# Reading a nanobody interface on dephospho-CoA kinase

A tyrosine stands on a helix near the end of our target, dephospho-CoA kinase from Eubacteriales, offering a ring to pack against and a hydroxyl for hydrogen bonding. What should a nanobody place around it? Every structure and binding outcome here is computed, not measured.

Target sequence: MKKYKILGLTGQTGAGKSTVSKVFAKNGTAVINADELVAELYMPDSVCLKILSAEFGSDIILPNKNLDRKKLAQRAFATKEKTAVLGKLIHPFVLSLFLEKTEKLVNSDKKFIVFDAPQLFESKANVICDYIISVTADENIRKQRIMQRDGISEEMAESRINAQLSENYFKDNSDFILENNGTKQELIDKAEGLFGYIRQVI

Starting nanobody: QVQLVESGGGLVQPGGSLRLSCAASGFTFSKYDMNWYRQVPGQGLEWVTSILYDGKIKYADSVKGRFTVSRDNPKSTVSLQMNSLKPEDTGVYYCMAIVIGGSGLQHWGQGTQVTVSS

Predicted complex (target, then binder):
């Protein structure tokens, strides 16, 4: 019998998912971040890198065996088709590594494991989650936050927003929604309220 | 438009009682889990009790035996009877409504102040 529940944490770019992730970590959950898993998969000599070099060119691996992240990004994000290929190659490894890490937590006292994954739905990792929490915010608010955070133009921020799943998709496919249209403290309070409900009722 | 409005807060001496009420509108009340939270000055939000859509009730350890939650679905209200109040119970009490699935949104009231002071 599984002793823990998996909470998928995702959301719209610029909505504040990292703030929510920190609240859950402070409340004693194990948080496993998908971007950190990808970083592990990009370590020298990994099977994942070997497969990526076959697809995107052997010269993405530098003489010191490190991944040339800039070169991979240039090739993989050149078209939507190449971006989709990268996802298809990486997502099974991310899921496998996530599951491996959750197995190492079986003997811990953790009742909840948070899978912090900006591409939770795109990777199909939602199917392993017991509950899904999505962080959302109005498009104009997210656009301004992305421009300020990343130092990019309005046009580039709009492009990133338009490439994502719609707000309605997140609302229709999540068990819980945290709307972040106000202050950072208001989001923190909502996240603490939601986790209080989850911990005690679920 | 969804609204939750808390009432019944006030000043009371230790050992006293208060009854809080939360009036809901703008959604199908009987389908929602109803929750009470409190925010103690200088502290984060603390879960106090839940009364689920199916009538199941859960209490925080700090209030068990002293607080009683109830709901009246026809009137779209949830109530919190607070007995044997302590200074530690001081705070702003919030009502929250949530249903798992669908939109999954939390609906919060504006809060009502409870002060327990000698």
């Amino acid at each position: 019998m599984k002793k823990y529940k998996i909470l998928g944490l995702t959301g719209q770019t610029g909505a504040g998912k990292s703030t929510v992730s920190k609240v859950f970590a402070k409340n004693g959950t194990a948080v496993i971040n998908a971007d950190e898993l990808v970083a592990e998969l990009y370590m020298p000599d990994s099977v994942c890198l070997k497969i990526l070099s076959a697809e995107f060119g052997s010269d993405i691996i530098l003489p010191n065996k490190n991944l040339d992240r800039k070169k991979l990004a240039q090739r993989a994000f050149a078209t939507k088709e190449k971006t989709a290929v990268l996802g298809k190659l990486i997502h099974p490894f991310v899921l496998s590594l996530f599951l491996e890490k959750t197995e190492k937590l079986v003997n811990s006292d953790k009742k909840f494991i948070v899978f912090d994954a900006p591409q939770l739905f795109e990777s199909k990792a939602n199917v392993i989650c017991d509950y899904i929490i999505s962080v959302t915010a109005d498009e104009n608010i997210r656009k301004q936050r992305i421009m300020q955070r990343d130092g990019i133009s309005e046009e580039m921020a709009e492009s990133r927003i338009n490439a994502q799943l719609s707000e309605n998709y997140f609302k229709d496919n999540s068990d819980f929604i945290l709307e972040n249209n106000g202050t950072k403290q208001e989001l923190i309070d909502k996240a603490e309220g939601l986790f209080g409900y989850i911990r005690q009722v679920i | 438009q969804v609204q939750l409005v808390e009432s019944g807060g006030g000043l009371v001496q230790p050992g006293g009682s208060l009854r809080l009420s939360c009036a809901a509108s703008g959604f199908t009340f009987s389908k929602y889990d109803m929750n009470w939270y409190r925010q103690v000055p200088g502290q984060g939000l603390e879960w106090v009790t839940s009364i689920l859509y199916d009538g199941k009730i859960k209490y925080a350890d700090s209030v068990k035996g002293r607080f009683t939650v109830s709901r009246d679905n026809p009137k779209s209200t949830v109530s919190l009877q607070m007995n044997s109040l302590k200074p530690e119970d001081t705070g702003v009490y919030y009502c929250m409504a949530i249903v798992i699935g669908g939109s999954g949104l939390q609906h919060w009231g504006q809060g009502t102040q409870v002060t327990v002071s000698s």

Numbering runs sequentially along each chain, not by an antibody scheme. Below, positions up to 118 are the binder's and higher ones the target's.

That tyrosine is Y197, initially contacted by binder D33, N35 and I98. The binder's third binding loop, CDR3, runs along target D175, F176 and I177. Each variant modifies the running best, at first the starting nanobody.

## 1. G102W

What's the likely effect of G102W? A large loss in predicted binding. This CDR3 glycine only grazes target K171 and S174, and with tryptophan no reliable complex emerges. The loop may have no room for so large a ring.

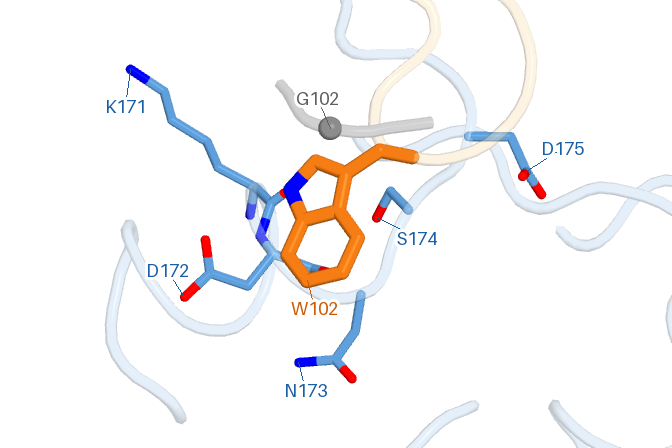
G102W laid onto the earlier pose, with the old residue gray, the new one orange and target K171 through D175 blue. Here and below, any dashes link polar atoms that lie close in one sampled model; only those that persist from model to model count as bonds in the text.

## 2. D33Y and I100Y

Do D33Y and I100Y make a better binder? No, a far worse one is predicted, with no dependable placement. D33 in CDR1 hydrogen-bonds to target Y197, while I100 in CDR3 nestles against Y131, D175, F176 and I202. Tyrosine could crowd either spot.

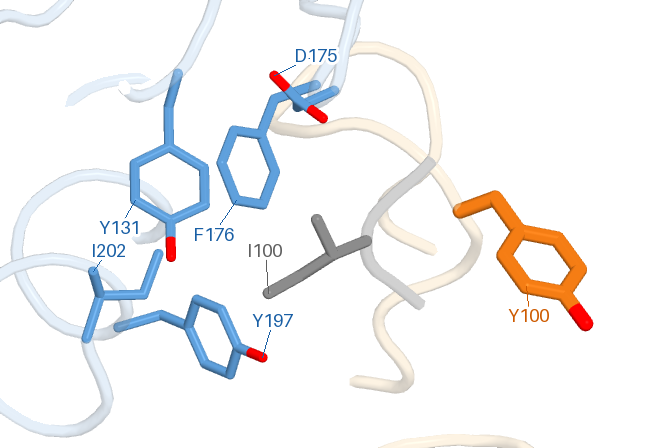
I100Y laid onto the earlier pose, near target Y131, F176 and I202.

## 3. G104F

Should G104F bind worse than the running best? Yes, it is expected to be far worse. This CDR3 glycine makes a backbone hydrogen bond with target I177, whereas the variant finds no convincing fit. A bulky ring plausibly holds the backbones apart.

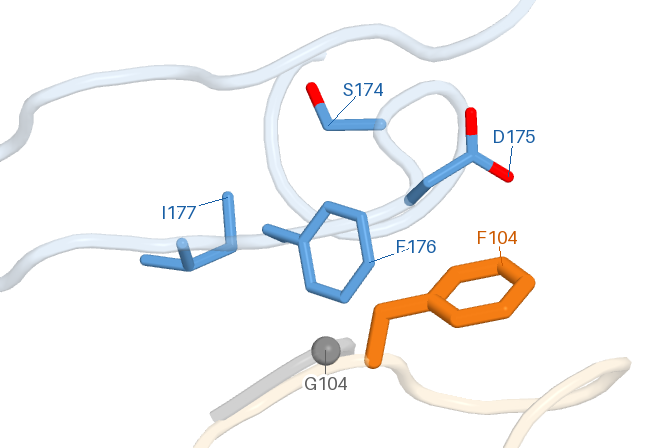
G104F beside target S174 through I177.

## 4. Q106M

Is Q106M favourable or unfavourable? Favourable, by prediction, so we carry it forward. In CDR3, glutamine hydrogen-bonds to the backbone of target K190 and leans on L194; methionine packs against both. Elsewhere, binder M96 reaches Y197, although G101 loses its backbone bond to D175. A flexible, nonpolar side chain probably suits the leucine and the lysine's hydrocarbon stem.

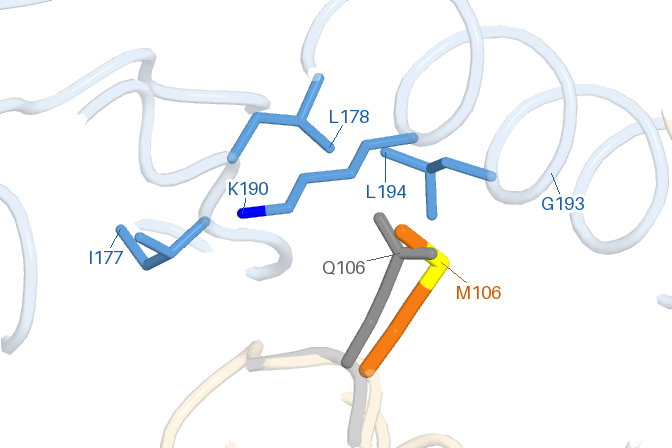
Q106M near target K190, G193 and L194.

## 5. Y32F, L105Q and M106I

Do Y32F, L105Q and M106I leave the target held more firmly? No, much less firmly in the model. Position 32 in CDR1 has no stable contact either way. Q105 trades packing against target I177 and E179 for a hydrogen bond to E179, and I106 keeps L194 but loses K190. Reduced packing may be the cost, though no change is isolated.

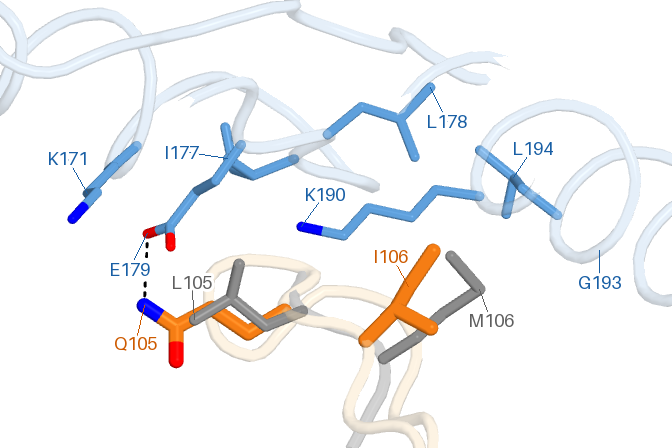
M106I and L105Q near target I177, E179, K190 and L194.

## 6. S50R, I100T and L105K

Can S50R, I100T and L105K together out-bind the running best? No, the prediction falls far short and yields no trustworthy complex. S50 in CDR2 only brushes target V201, while I100 and L105 pack against F176 and I177, respectively. Polar or charged replacements may suit these greasy neighbours poorly.

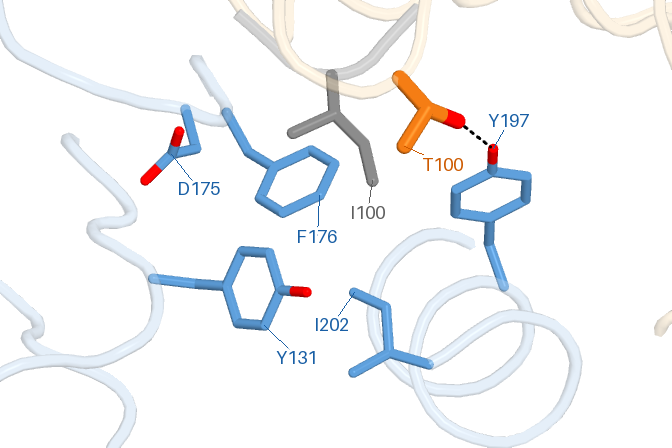
I100T near target Y131, F176 and I202.

## 7. G102P and S103R

What should we expect from G102P and S103R? A likely gain in binding, and both are kept. The original CDR3 pair hardly engages the target. Now P102 rests on target D172, while R103 forms a salt bridge with D172, a hydrogen bond to N168 and a backbone bond with K171. Binder G101 also regains its bond to D175. These gains apparently outweigh the nearby positive charge of K171, but we cannot divide the credit.

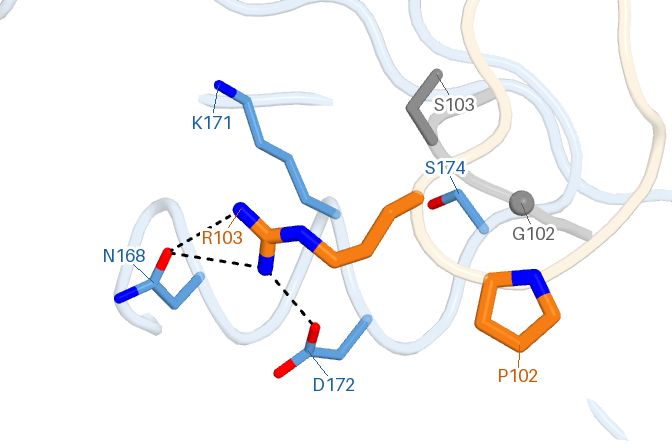
S103R and G102P beside target N168, K171, D172 and S174.

## 8. Y32F, V99R and L105E

Do Y32F, V99R and L105E improve the binder? Yes, they are predicted to, and all three join the running best. Positions 32 and 105 lack lasting target contacts before and after, and position 99 in CDR3 still only skims target D175. The contacts do not explain this gain.

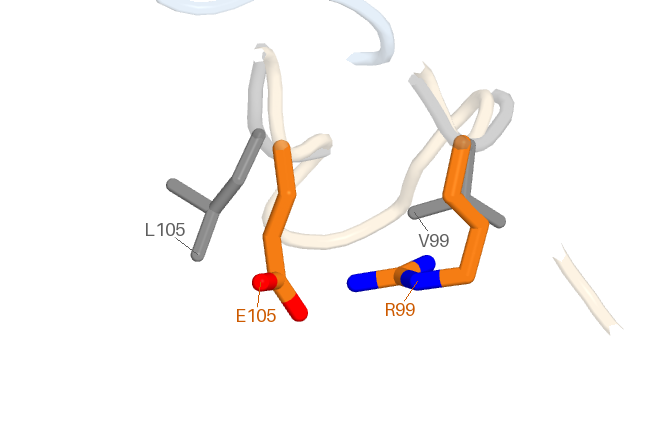
V99R and L105E, with no target residue close enough to draw.

## 9. G101K

Would G101K weaken binding relative to the running best? Yes, greatly, by computation. Glycine's backbone bond to target D175 disappears, and lysine finds no steady partner. Binder R103 also loses its backbone bonds to K171 and S174, suggesting that the disturbance spreads along CDR3.

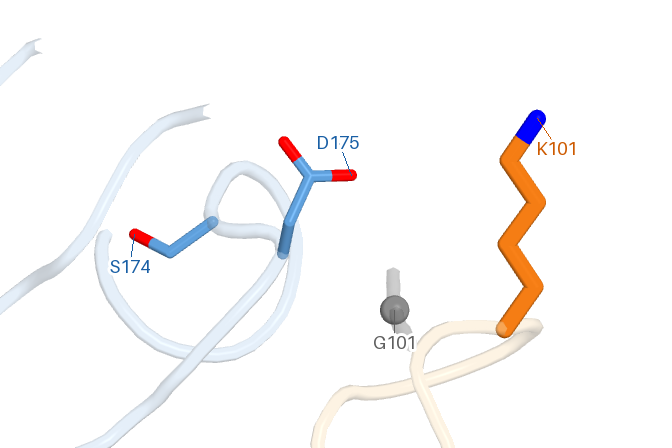
G101K beside target S174 and D175.

## 10. L52F and G104R

Are L52F and G104R favourable or unfavourable? Strongly unfavourable in the prediction, which settles on no reliable arrangement. L52 in CDR2 lies against target V201, and G104 now bonds to the backbone of S174. Crowding at 104 would echo G104F, though the larger ring at 52 may contribute.

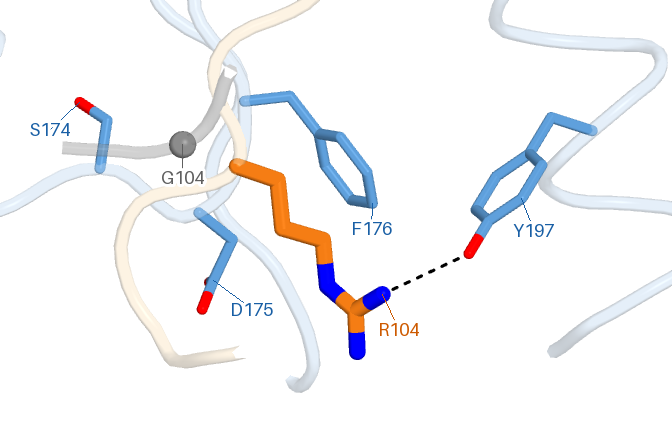
G104R near target S174, D175, F176 and Y197.

## 11. G101K and G104A

Is the target bound more firmly with G101K and G104A? No, the modelled grip is far weaker. Position 101 again loses target D175, and A104 exchanges the backbone bond with S174 for packing against D175 and F176. Since G101K does badly alone, alanine's own effect remains unclear.

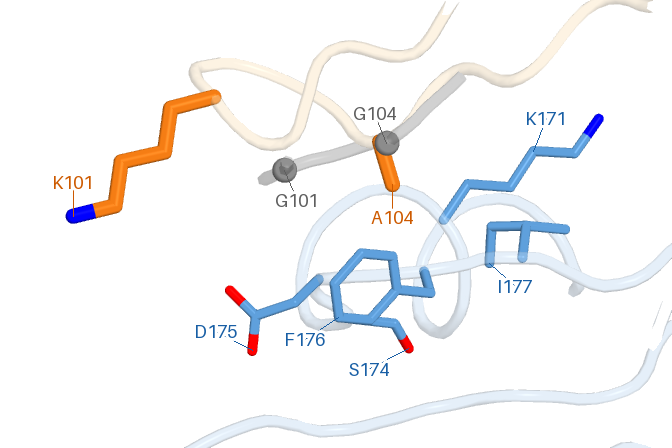
G104A and G101K near target S174, D175 and F176.

## 12. S50G and I100D

Can the S50G and I100D variant beat the running best? No, its predicted binding falls short. G50 gives up a faint touch on target V201. D100 still meets D175 and F176, but loses Y131 and brings its negative charge beside D175. Repulsion is a plausible cause.

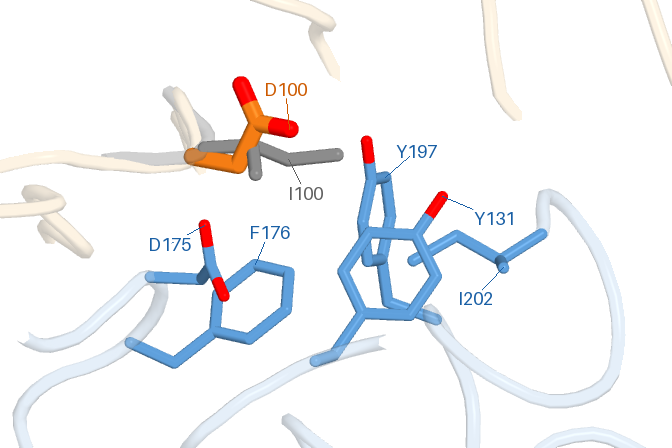
I100D near target Y131, D175 and F176.

## 13. I98Y

What is I98Y likely to do? It lowers predicted binding. Tyrosine keeps this CDR3 position's packing against target F176 and Y197, adds L194, and hydrogen-bonds to the backbones of D175 and I177. The added contacts do not account for a loss; perhaps burying a larger, more polar group costs more than it returns.

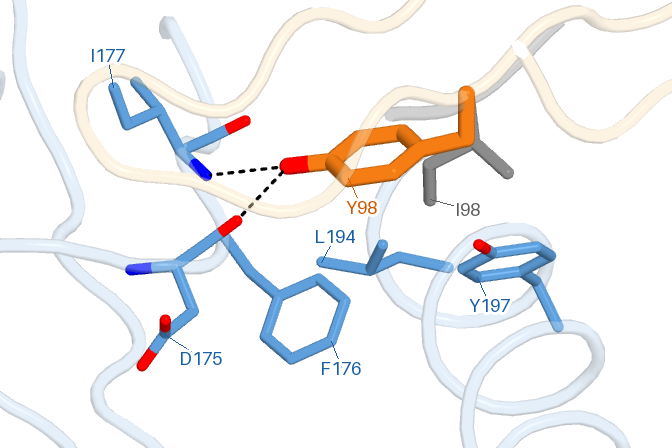
I98Y among target D175, F176, I177, L194 and Y197.

## 14. S50F, I98P and P102V

Do S50F, I98P and P102V give a better binder? No, a much worse one is expected, and its position on the target is uncertain. S50 and P102 make only glancing contacts, whereas I98 sits against target F176 and Y197. Proline there might distort CDR3, but any of the three could be responsible.

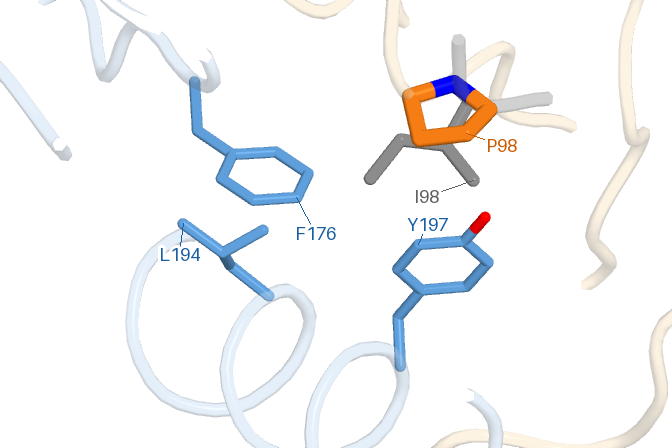
I98P near target F176, L194 and Y197.

## 15. D33Y and L52H

Should we expect weaker binding from D33Y and L52H? Yes, far weaker, with no credible complex predicted. These changes replace a hydrogen-bond partner of target Y197 and a nonpolar neighbour of V201. Both variants containing D33Y fare badly, although neither tests it alone.

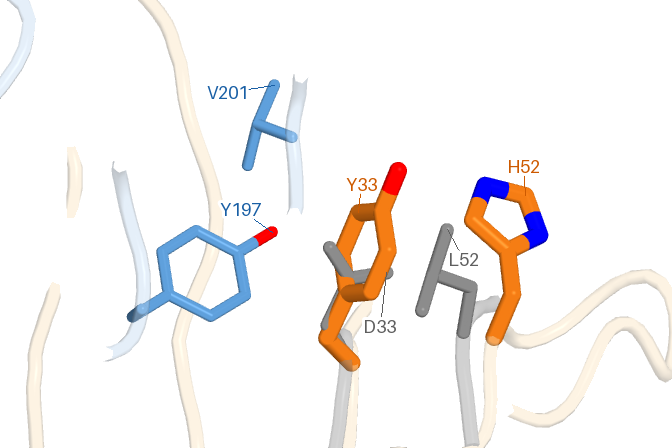
D33Y and L52H beside target Y197 and V201.

## 16. L52A and K58R

Do L52A and K58R help or hinder? Neither; the pair is predicted to be neutral, so the running best stays. In CDR2, A52 loses contact with target V201, while R58 keeps lysine's contacts with Q200 and V201 and adds a hydrogen bond to the V201 backbone. Loss and gain may cancel.

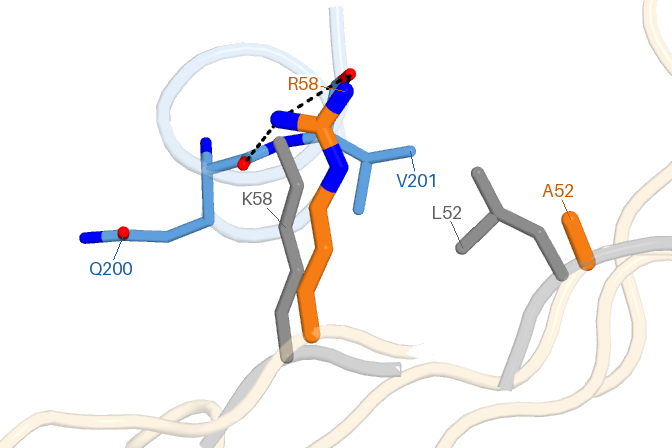
K58R and L52A beside target Q200 and V201.

## 17. S50G and G101D

Do S50G and G101D tighten the hold on the target? No, the computed hold is far looser. G50 no longer brushes target V201, and D101 merely grazes S174 and D175, without glycine's backbone bond. Losing that bond may matter, as with G101K.

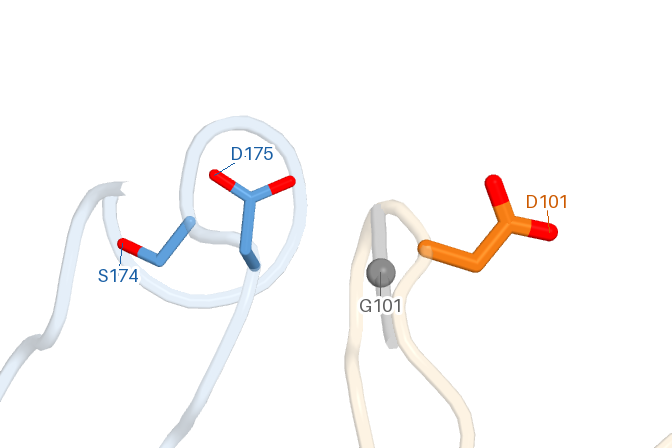
G101D beside target S174 and D175.

## 18. G101E

Can G101E out-bind the running best? No, it is predicted to fall far short. The backbone bond to target D175 goes, as do binder R103's hydrogen bonds to N168 and K171. Since either charge does badly here, glycine's small size or backbone freedom is probably what counts.

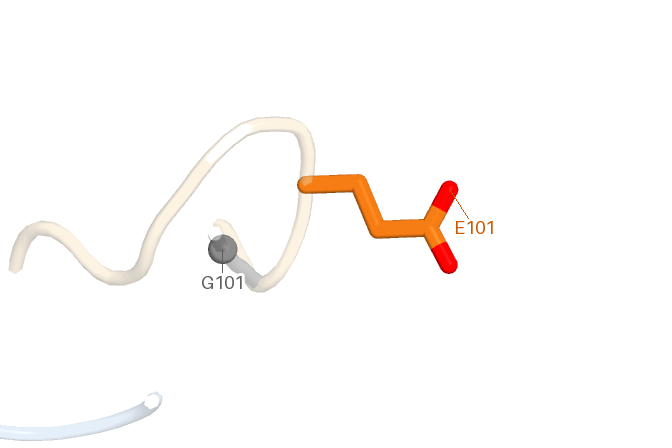
G101E, with the old binder laid onto the new pose and no target residue close enough to draw.

## The resulting design

The best design is variant 8, carrying Y32F, V99R, G102P, S103R, L105E and Q106M. It is predicted to bind far better than the start, with a confidently modelled interface.

Final sequence: QVQLVESGGGLVQPGGSLRLSCAASGFTFSKFDMNWYRQVPGQGLEWVTSILYDGKIKYADSVKGRFTVSRDNPKSTVSLQMNSLKPEDTGVYYCMAIRIGPRGEMHWGQGTQVTVSS

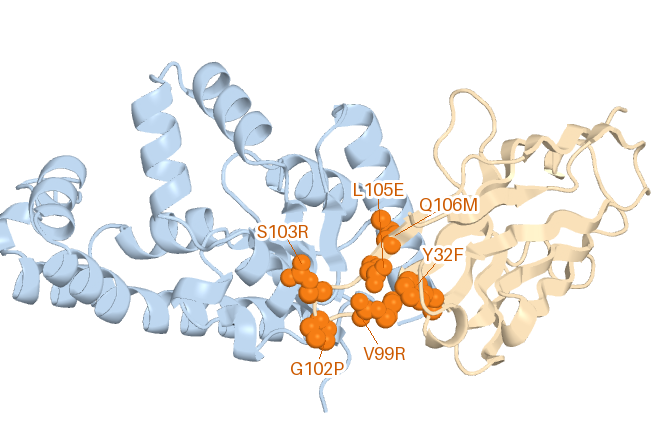
The final complex, with the target pale blue, the binder pale orange and changed side chains as orange spheres.

So what does this target want? The predictions favor moderately sized nonpolar side chains at the centre: binder I98 and I100 against target F176, and M106 against K190 and L194. Around them, binder D33 hydrogen-bonds to Y197, framework Y37, W47 and W108 meet the same helix, and lysine or arginine at 58 reaches the backbone of Q200.

Along target N168 to D175, they favor glycine at binder 101, and probably 104, for backbone pairing, with P102 and R103 together presenting a positive charge to D172.

They disfavor charge at 101 and aromatic rings at 98, 102 or 104. Combined changes also caution against tyrosine at 33 and polar or acidic replacements at 100.